# Shaping a minibinder for the Cas2-like domain of a PaaX-like repressor

This site asks a binder to cover exposed hydrophobic side chains while accommodating the charged groups around them. The surface spans strands, loops and a helix, with aromatic and aliphatic patches bordered by arginine, lysine and glutamate. It belongs to a bacterial protein containing a transcriptional repressor PaaX-like central Cas2-like domain, and the sequence shown may be just one domain.

Target: MAFNNDLLTVLFRNTMSYKLLREFAHKRRQKEVKDSVLRTTLYRLRKQGLVVQKDGKWSITNLGKDFLKRKEKAKIWEHGLYDKSLRERDKNMIIAFDIPESERRKRDWLRVELRLLGFDPIQKSVWFGPYPLPREFIQSLGKLELITYLKFFRARKDEVV

Starting 63-residue minibinder: SLEEYKENILKFLELQGADTVKEAIRIARELLEILEAFGSPKYKEYIKAVKEVLKELEEEEKQ

In silico complex, binder last:
């Protein structure tokens, strides 16, 4: 997975000093990122016109935003590799979601993901399945900007089936 | 709304196995880390809700 995309993604919404970008990079990679690597990456992105530096702070350009959007359109969002045993657990929760039609591809991804996690649809946007939800799934919801569309409810099997 | 987000967050924490206030704090901090790592404008209000839930849980833990 390209480090370039991680930097563009954080700068999509934020203007950040080099120090803050370094802290983000260390956290994302769970290890120290050398200044030479980070600086070379930022300079390459700037030379390509994808980011700018102004008053010691970095931000994404309109070209950079378009580049990131084109990469997202060109790729099929990955599904998690979940343990098969998750689908064998007792079902005790409902996930309901209301995702805008403009994000239909993410909604389709979510439905596949819920089946992989052992959820069954009660309705198109109301699904019944096991808890807890794996961390990998929660991270994917965050990455795809879906968390705010979901509501969580406890449910008993005998009240749903 | 902010209250609706907070209610949903509390349900999420419960379902993720938060049997104690200490576990609820841990799970809420993990959720906050995920939301802040991606920095979406959609998360601004939701992040505020997670932070308020965290503050309330941390106060409860002092009891």
């Amino acid at each position: 997975m390209a480090f370039n995309n991680d930097l563009l993604t954080v700068l999509f919404r934020n203007t950040m000093s080099y120090k803050l970008l370094r802290e983000f990079a260390h956290k994302r990679r769970q290890k120290e990122v050398k200044d030479s690597v980070l600086r070379t990456t930022l300079y390459r992105l700037r030379k390509q016109g994808l980011v700018v530096q102004k008053d010691g702070k970095w931000s994404i350009t309109n070209l950079g935003k378009d580049f990131l959007k084109r990469k997202e359109k060109a790729k099929i969002w990955e599904h998690g590799l979940y343990d098969k045993s998750l689908r064998e657990r007792d079902k005790n929760m409902i996930i309901a979601f209301d995702i805008p039609e403009s994000e239909r591809r993410k909604r389709d991804w979510l439905r596949v993901e819920l089946r992989l996690l052992g959820f069954d649809p009660i309705q198109k946007s109301v699904w019944f399945g096991p808890y807890p939800l794996p961390r990998e799934f929660i991270q994917s919801l965050g990455k795809l900007e879906l968390i705010t569309y979901l509501k969580f409810f406890r449910a008993r099997k005998d009240e749903v089936v | 709304s902010l209250e609706e987000y907070k209610e949903n967050i509390l349900k999420f924490l419960e379902l993720q196995g938060a049997d104690t206030v200490k576990e609820a704090i841990r799970i809420a901090r993990e959720l906050l880390e995920i939301l802040e790592a991606f920095g979406s404008p959609k998360y601004k209000e939701y992040i505020k809700a997670v932070k308020e839930v965290l503050k309330e849980l941390e106060e409860e833990e002092k009891q």

All structures and binding outcomes here were computed, not measured. At each step, a script made one swap in the current lead, meaning the best design up to then. Swaps always refer to the binder, and residues numbered above 63 belong to the target.

## Helices 1 and 2 against the hydrophobic surface

The first step, L35F in helix 2, was predicted to weaken binding. Leucine had rested against target I147, and phenylalanine kept that contact while also reaching G142. Other contacts shifted, with binder S40 no longer lying against E145. The ring may have been awkward to accommodate despite its extra reach, and leucine stayed.

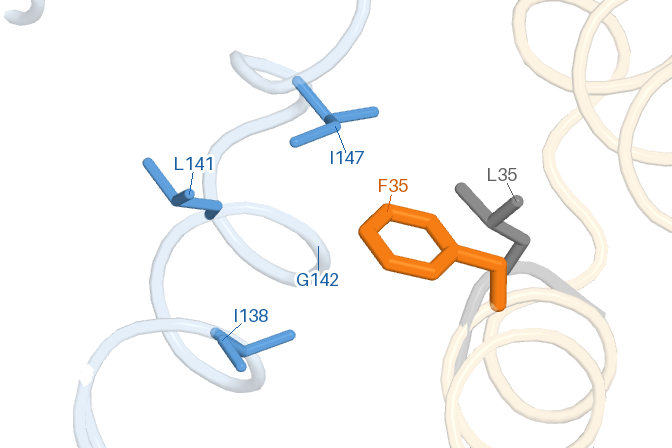
L35F near target I138, L141, G142 and I147, with the old side chain gray, the new one orange and target residues blue. Dashes in these pictures mark polar contacts in a single prediction; only those that persist from model to model count as bonds in the text.

E14D, in helix 1, was predicted to be neutral. Glutamate had both lain along target R154 and formed a salt bridge with it. The shorter aspartate kept only the bridge, suggesting that the packing contributed little. The current lead retained E14.

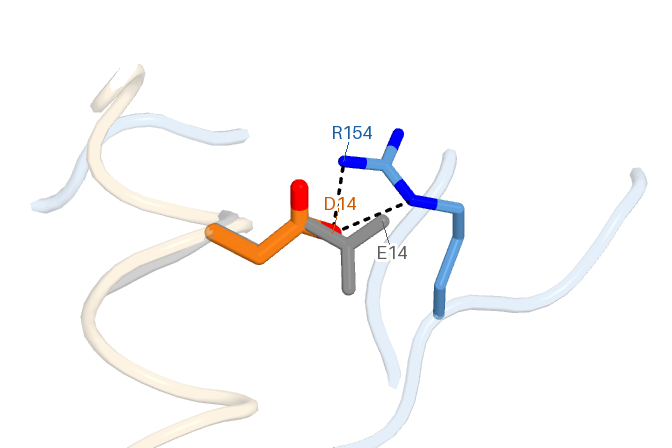
E14D beside target R154.

With F12H, also in helix 1, predicted affinity fell. Histidine touched the same target residues as phenylalanine, I138 and F152, but binder N8 lost its packing with K151 and L35 lost I147. A polar ring is probably a poorer partner for this greasy patch, and F12 remained.

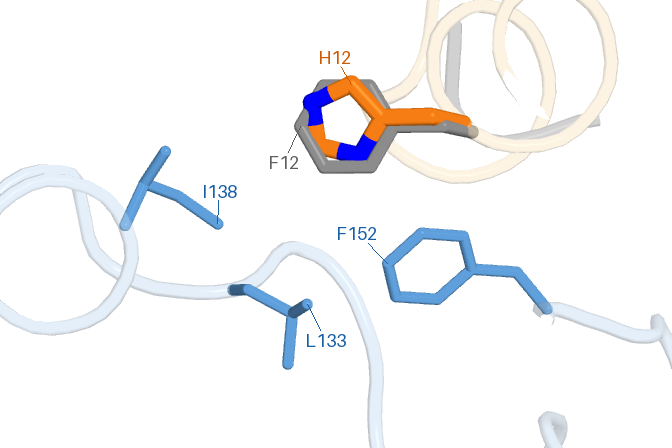
F12H among target L133, I138 and F152.

## Contacts along the target helix and its adjoining loop

Y43D, in the loop after helix 2, ranked higher and became the current lead. Tyrosine had hydrogen-bonded to the backbone of target L141 and G142 and leaned against G142, E145 and T148. Aspartate touched only T148, with which it formed a hydrogen bond, and binder S40 lost its hold on E145. The thinner set of contacts does not readily explain the gain, though a short polar group may fit this edge more comfortably.

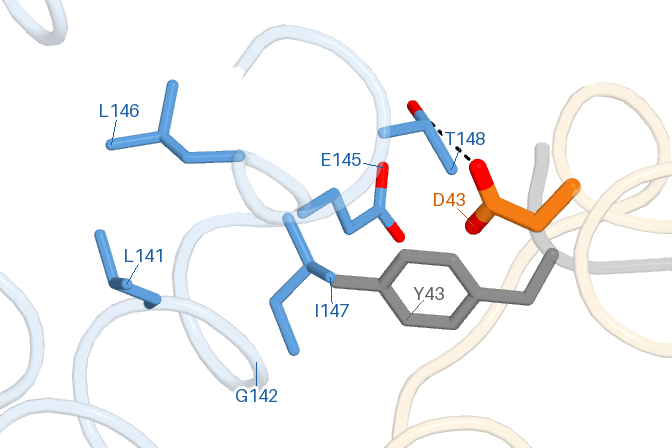
Y43D with target L141, G142, E145, L146, I147 and T148.

Predicted affinity fell sharply with E30R in helix 2. In the current lead, glutamate only grazed target R135. Arginine lay against it, bringing positive charges together. Repulsion is the likely cause, so even a lightly engaged position can be sensitive to charge. The swap was dropped.

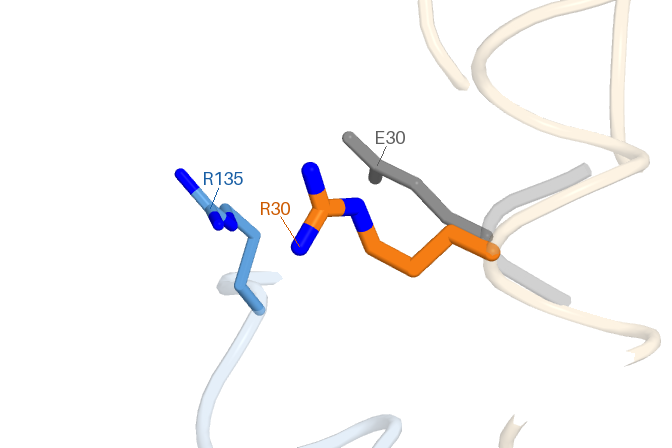
E30R next to target R135.

## The end of helix 1 and the binder's loops

L15A, near the end of helix 1, was predicted to strengthen binding and was carried forward. Leucine had touched target M93, Y131, F152, F153 and R154, while alanine kept M93, F152 and F153. Nearby, binder E14 traded its salt bridge with R154 for a backbone hydrogen bond, and D19 gained a salt bridge to that arginine. The smaller side chain plausibly let this end of the helix settle against the target strand.

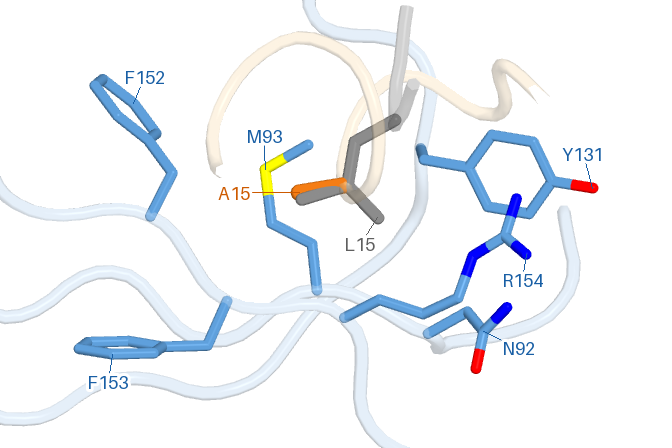
L15A with target N92, M93, Y131, F152, F153 and R154.

The next step, A18Y in the loop after helix 1, ranked far lower. Alanine had just brushed target R154, and tyrosine found no stable partner. Binder A15 lost F153, D19 lost its salt bridge, and K42 came near the like-charged target K106. The bulky ring may have disturbed how the loop sat, and alanine was kept.

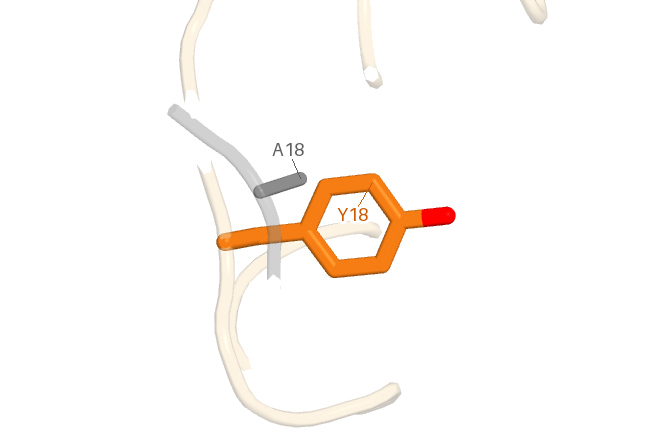
A18Y, with the old binder overlaid on the new pose and no target residue near enough to draw.

K42F, in the loop after helix 2, was predicted to be deleterious. Both lysine and phenylalanine lay against target E145, so the contacts alone do not explain the loss. Removing a positive charge beside a carboxylate is one plausible cost. Lysine stayed.

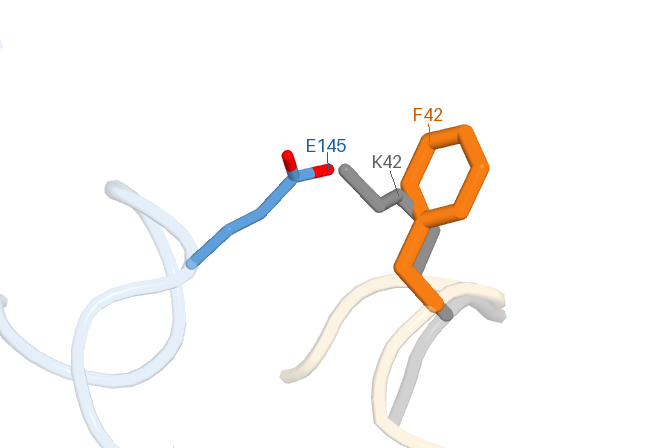
K42F beside target E145.

G17V, just past helix 1, was predicted to weaken binding greatly and was discarded. Glycine had only skimmed target Y131 and R154. With valine, no binding arrangement could be modelled reliably, leaving no new contacts to interpret. Glycine can adopt backbone angles that strain a β-branched residue, and this turn may depend on that freedom.

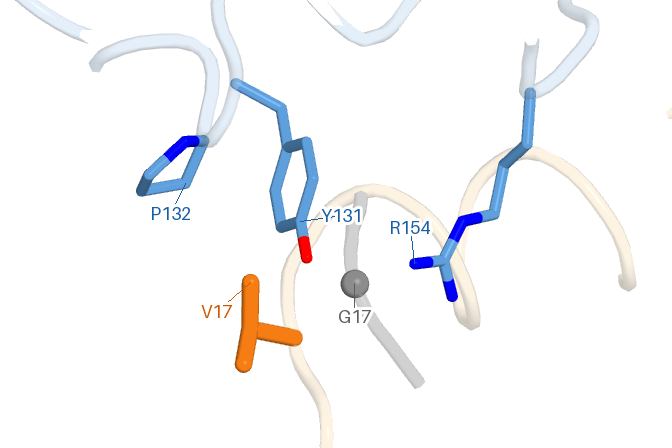
G17V near target Y131, P132 and R154.

## The rim of the interface

Predicted affinity held steady with Y5T, early in helix 1. Tyrosine had rested on target T148, whereas threonine made no lasting contact. That peripheral touch appeared dispensable, but with no gain the current lead kept Y5.

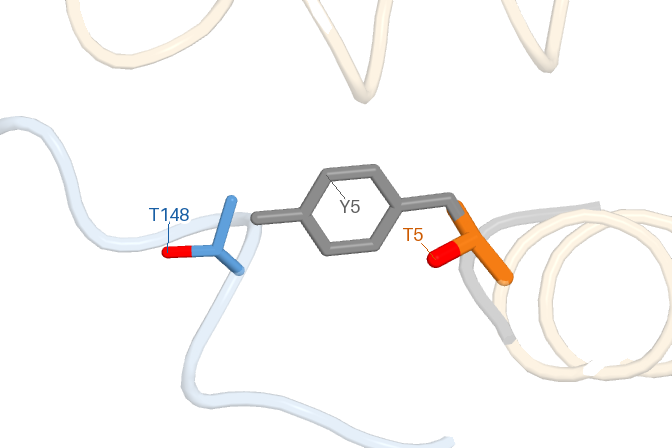
Y5T near target T148.

D19L, in the loop after helix 1, was also predicted to be neutral and was not adopted. Aspartate's salt bridge to target R154 disappeared, and leucine made no persistent contact in its place. Exposed ion pairs often contribute little because water competes for both charges, which may apply here.

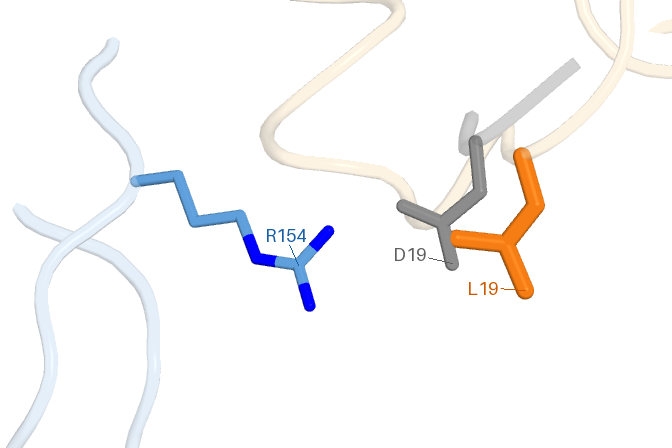
D19L near target R154.

## Helix 2 against the target helix

I34W was predicted to be strongly deleterious. Isoleucine had nestled against target R135, I138 and Q139. With tryptophan the binder shifted, and the indole instead touched K143 and hydrogen-bonded to E72. At the other side of the interface, binder K11 lost F153 and E14 lost R154. The ring was probably too large for the original space, and isoleucine remained.

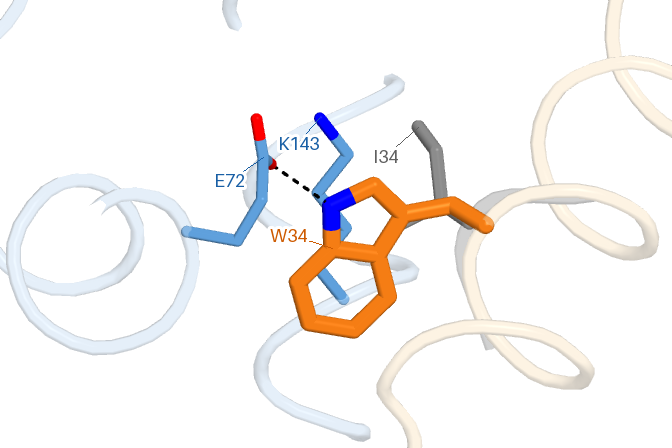
I34W with target E72 and K143, the old binder overlaid on the new pose.

With F38V, further along helix 2, predicted affinity rose, making this the current lead. Phenylalanine had contacted target Q139 and K143, with a hydrogen bond between its backbone and that of K143. Valine gave up Q139 and the hydrogen bond and sat against G142 and K143. Glycine leaves a shallow spot on a helix, which a compact hydrophobic group may cover more neatly.

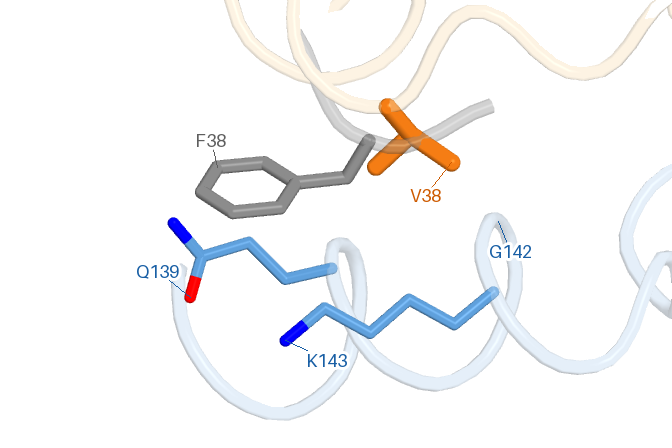
F38V against target Q139, G142 and K143.

## Polar positions by the target strand and loop

The loop swap D19E left predicted affinity essentially unchanged. Glutamate preserved the salt bridge to target R154. Together with the leucine result, this suggested that neither reach nor charge mattered much here, and D19 stayed.

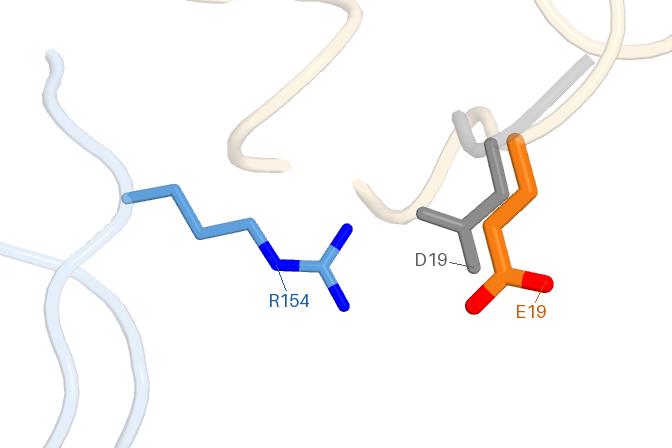
D19E beside target R154.

E14H, in helix 1, ranked level with the current lead and was set aside. Like glutamate, histidine lay along target R154 and kept the backbone hydrogen bond. Main-chain bonding need not depend on a particular side chain, which fits the tolerance of both aspartate and histidine at this position.

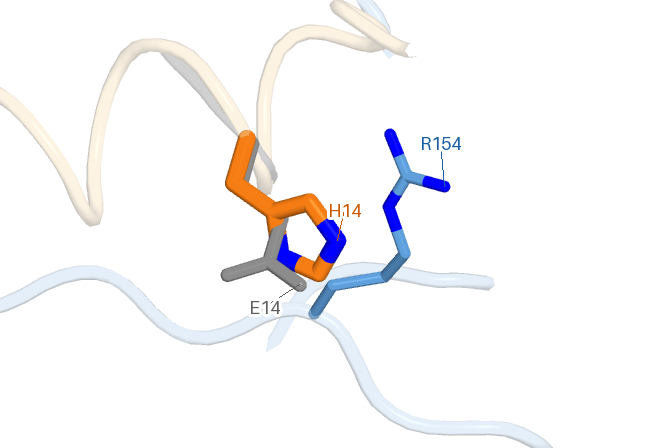
E14H beside target R154.

For K11N, a turn earlier in helix 1, the prediction was neutral. Lysine had leaned on target F153, while asparagine made only glancing contact with F152 and F153. Binder N8 gained a hydrogen bond to the backbone of L150, perhaps offsetting the loss. K11 was retained.

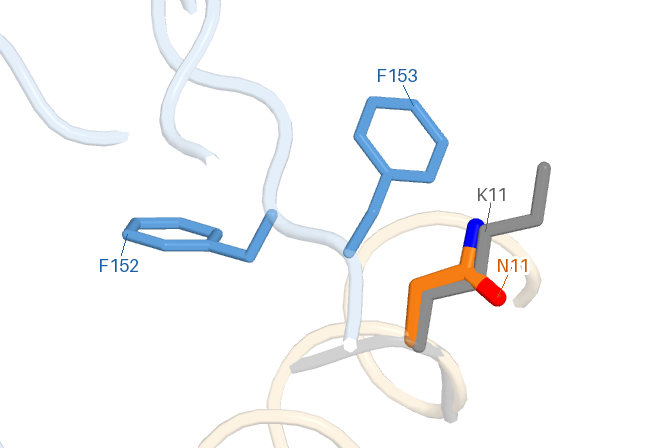
K11N near target F152 and F153.

S40H, in the loop after helix 2, ranked lower and was not kept. Serine had both touched and hydrogen-bonded to target E145. Histidine kept the touch but lost the bond, although binder N8 again gained its bond to L150. The small hydroxyl was probably better placed to meet the carboxylate.

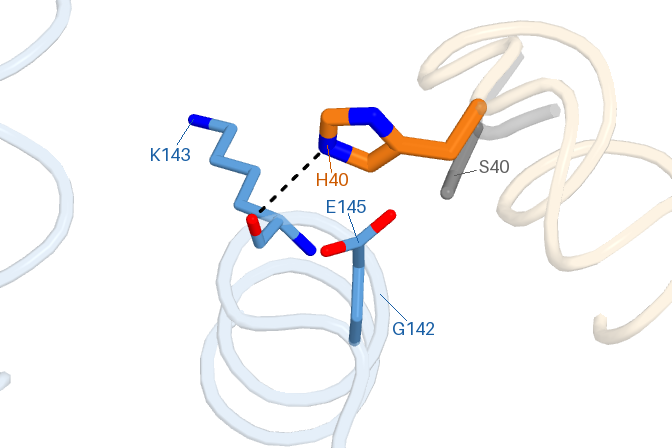
S40H with target G142, K143 and E145.

## The complex as a whole

The best design overall carried L15A/F38V/Y43D. It ranked far higher than the start, and its interface was predicted with confidence.

Final binder: SLEEYKENILKFLEAQGADTVKEAIRIARELLEILEAVGSPKDKEYIKAVKEVLKELEEEEKQ

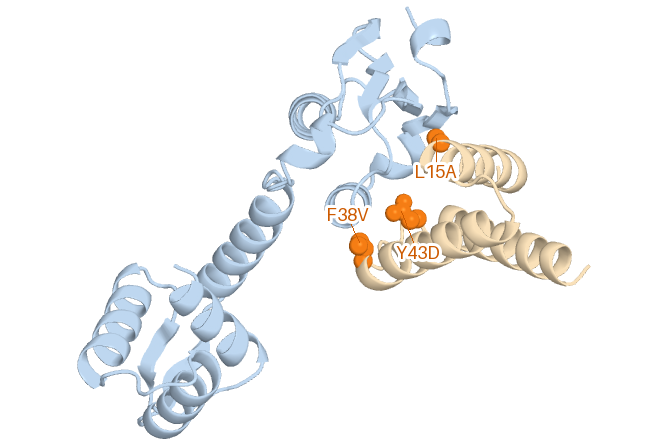
The final complex, with the target pale blue, the binder pale orange and side chains that differ from the start as orange spheres.

## What this target wants from a binder

The predictions favor a closely fitted hydrophobic center. On helix 1, that means phenylalanine at 12 against target F152 and a small alanine at 15 against M93, F152, F153 and R154. On helix 2, it means isoleucine at 34 against R135, I138 and Q139, valine at 38 over G142 and K143, and leucine rather than phenylalanine at 35. Binder Q16 bonded to the L133 backbone and Y46 covered I147 and T148, but neither was varied.

Around that center, the predictions favor complementary polar groups: binder E30 and the untested E33 facing target R135, and S40 and K42 facing E145. Aspartate was preferred to tyrosine at 43, although it held no steady target contact in the final model. Positions 5, 11, 14 and 19 tolerated the swaps tried.

The changes to avoid, by these predictions, are a positive charge facing R135, a large ring at 34, and added bulk at G17 or A18 in the loop after helix 1. Every accepted swap made a side chain smaller, so at this site fit appeared to matter more than touching as much of the target as possible.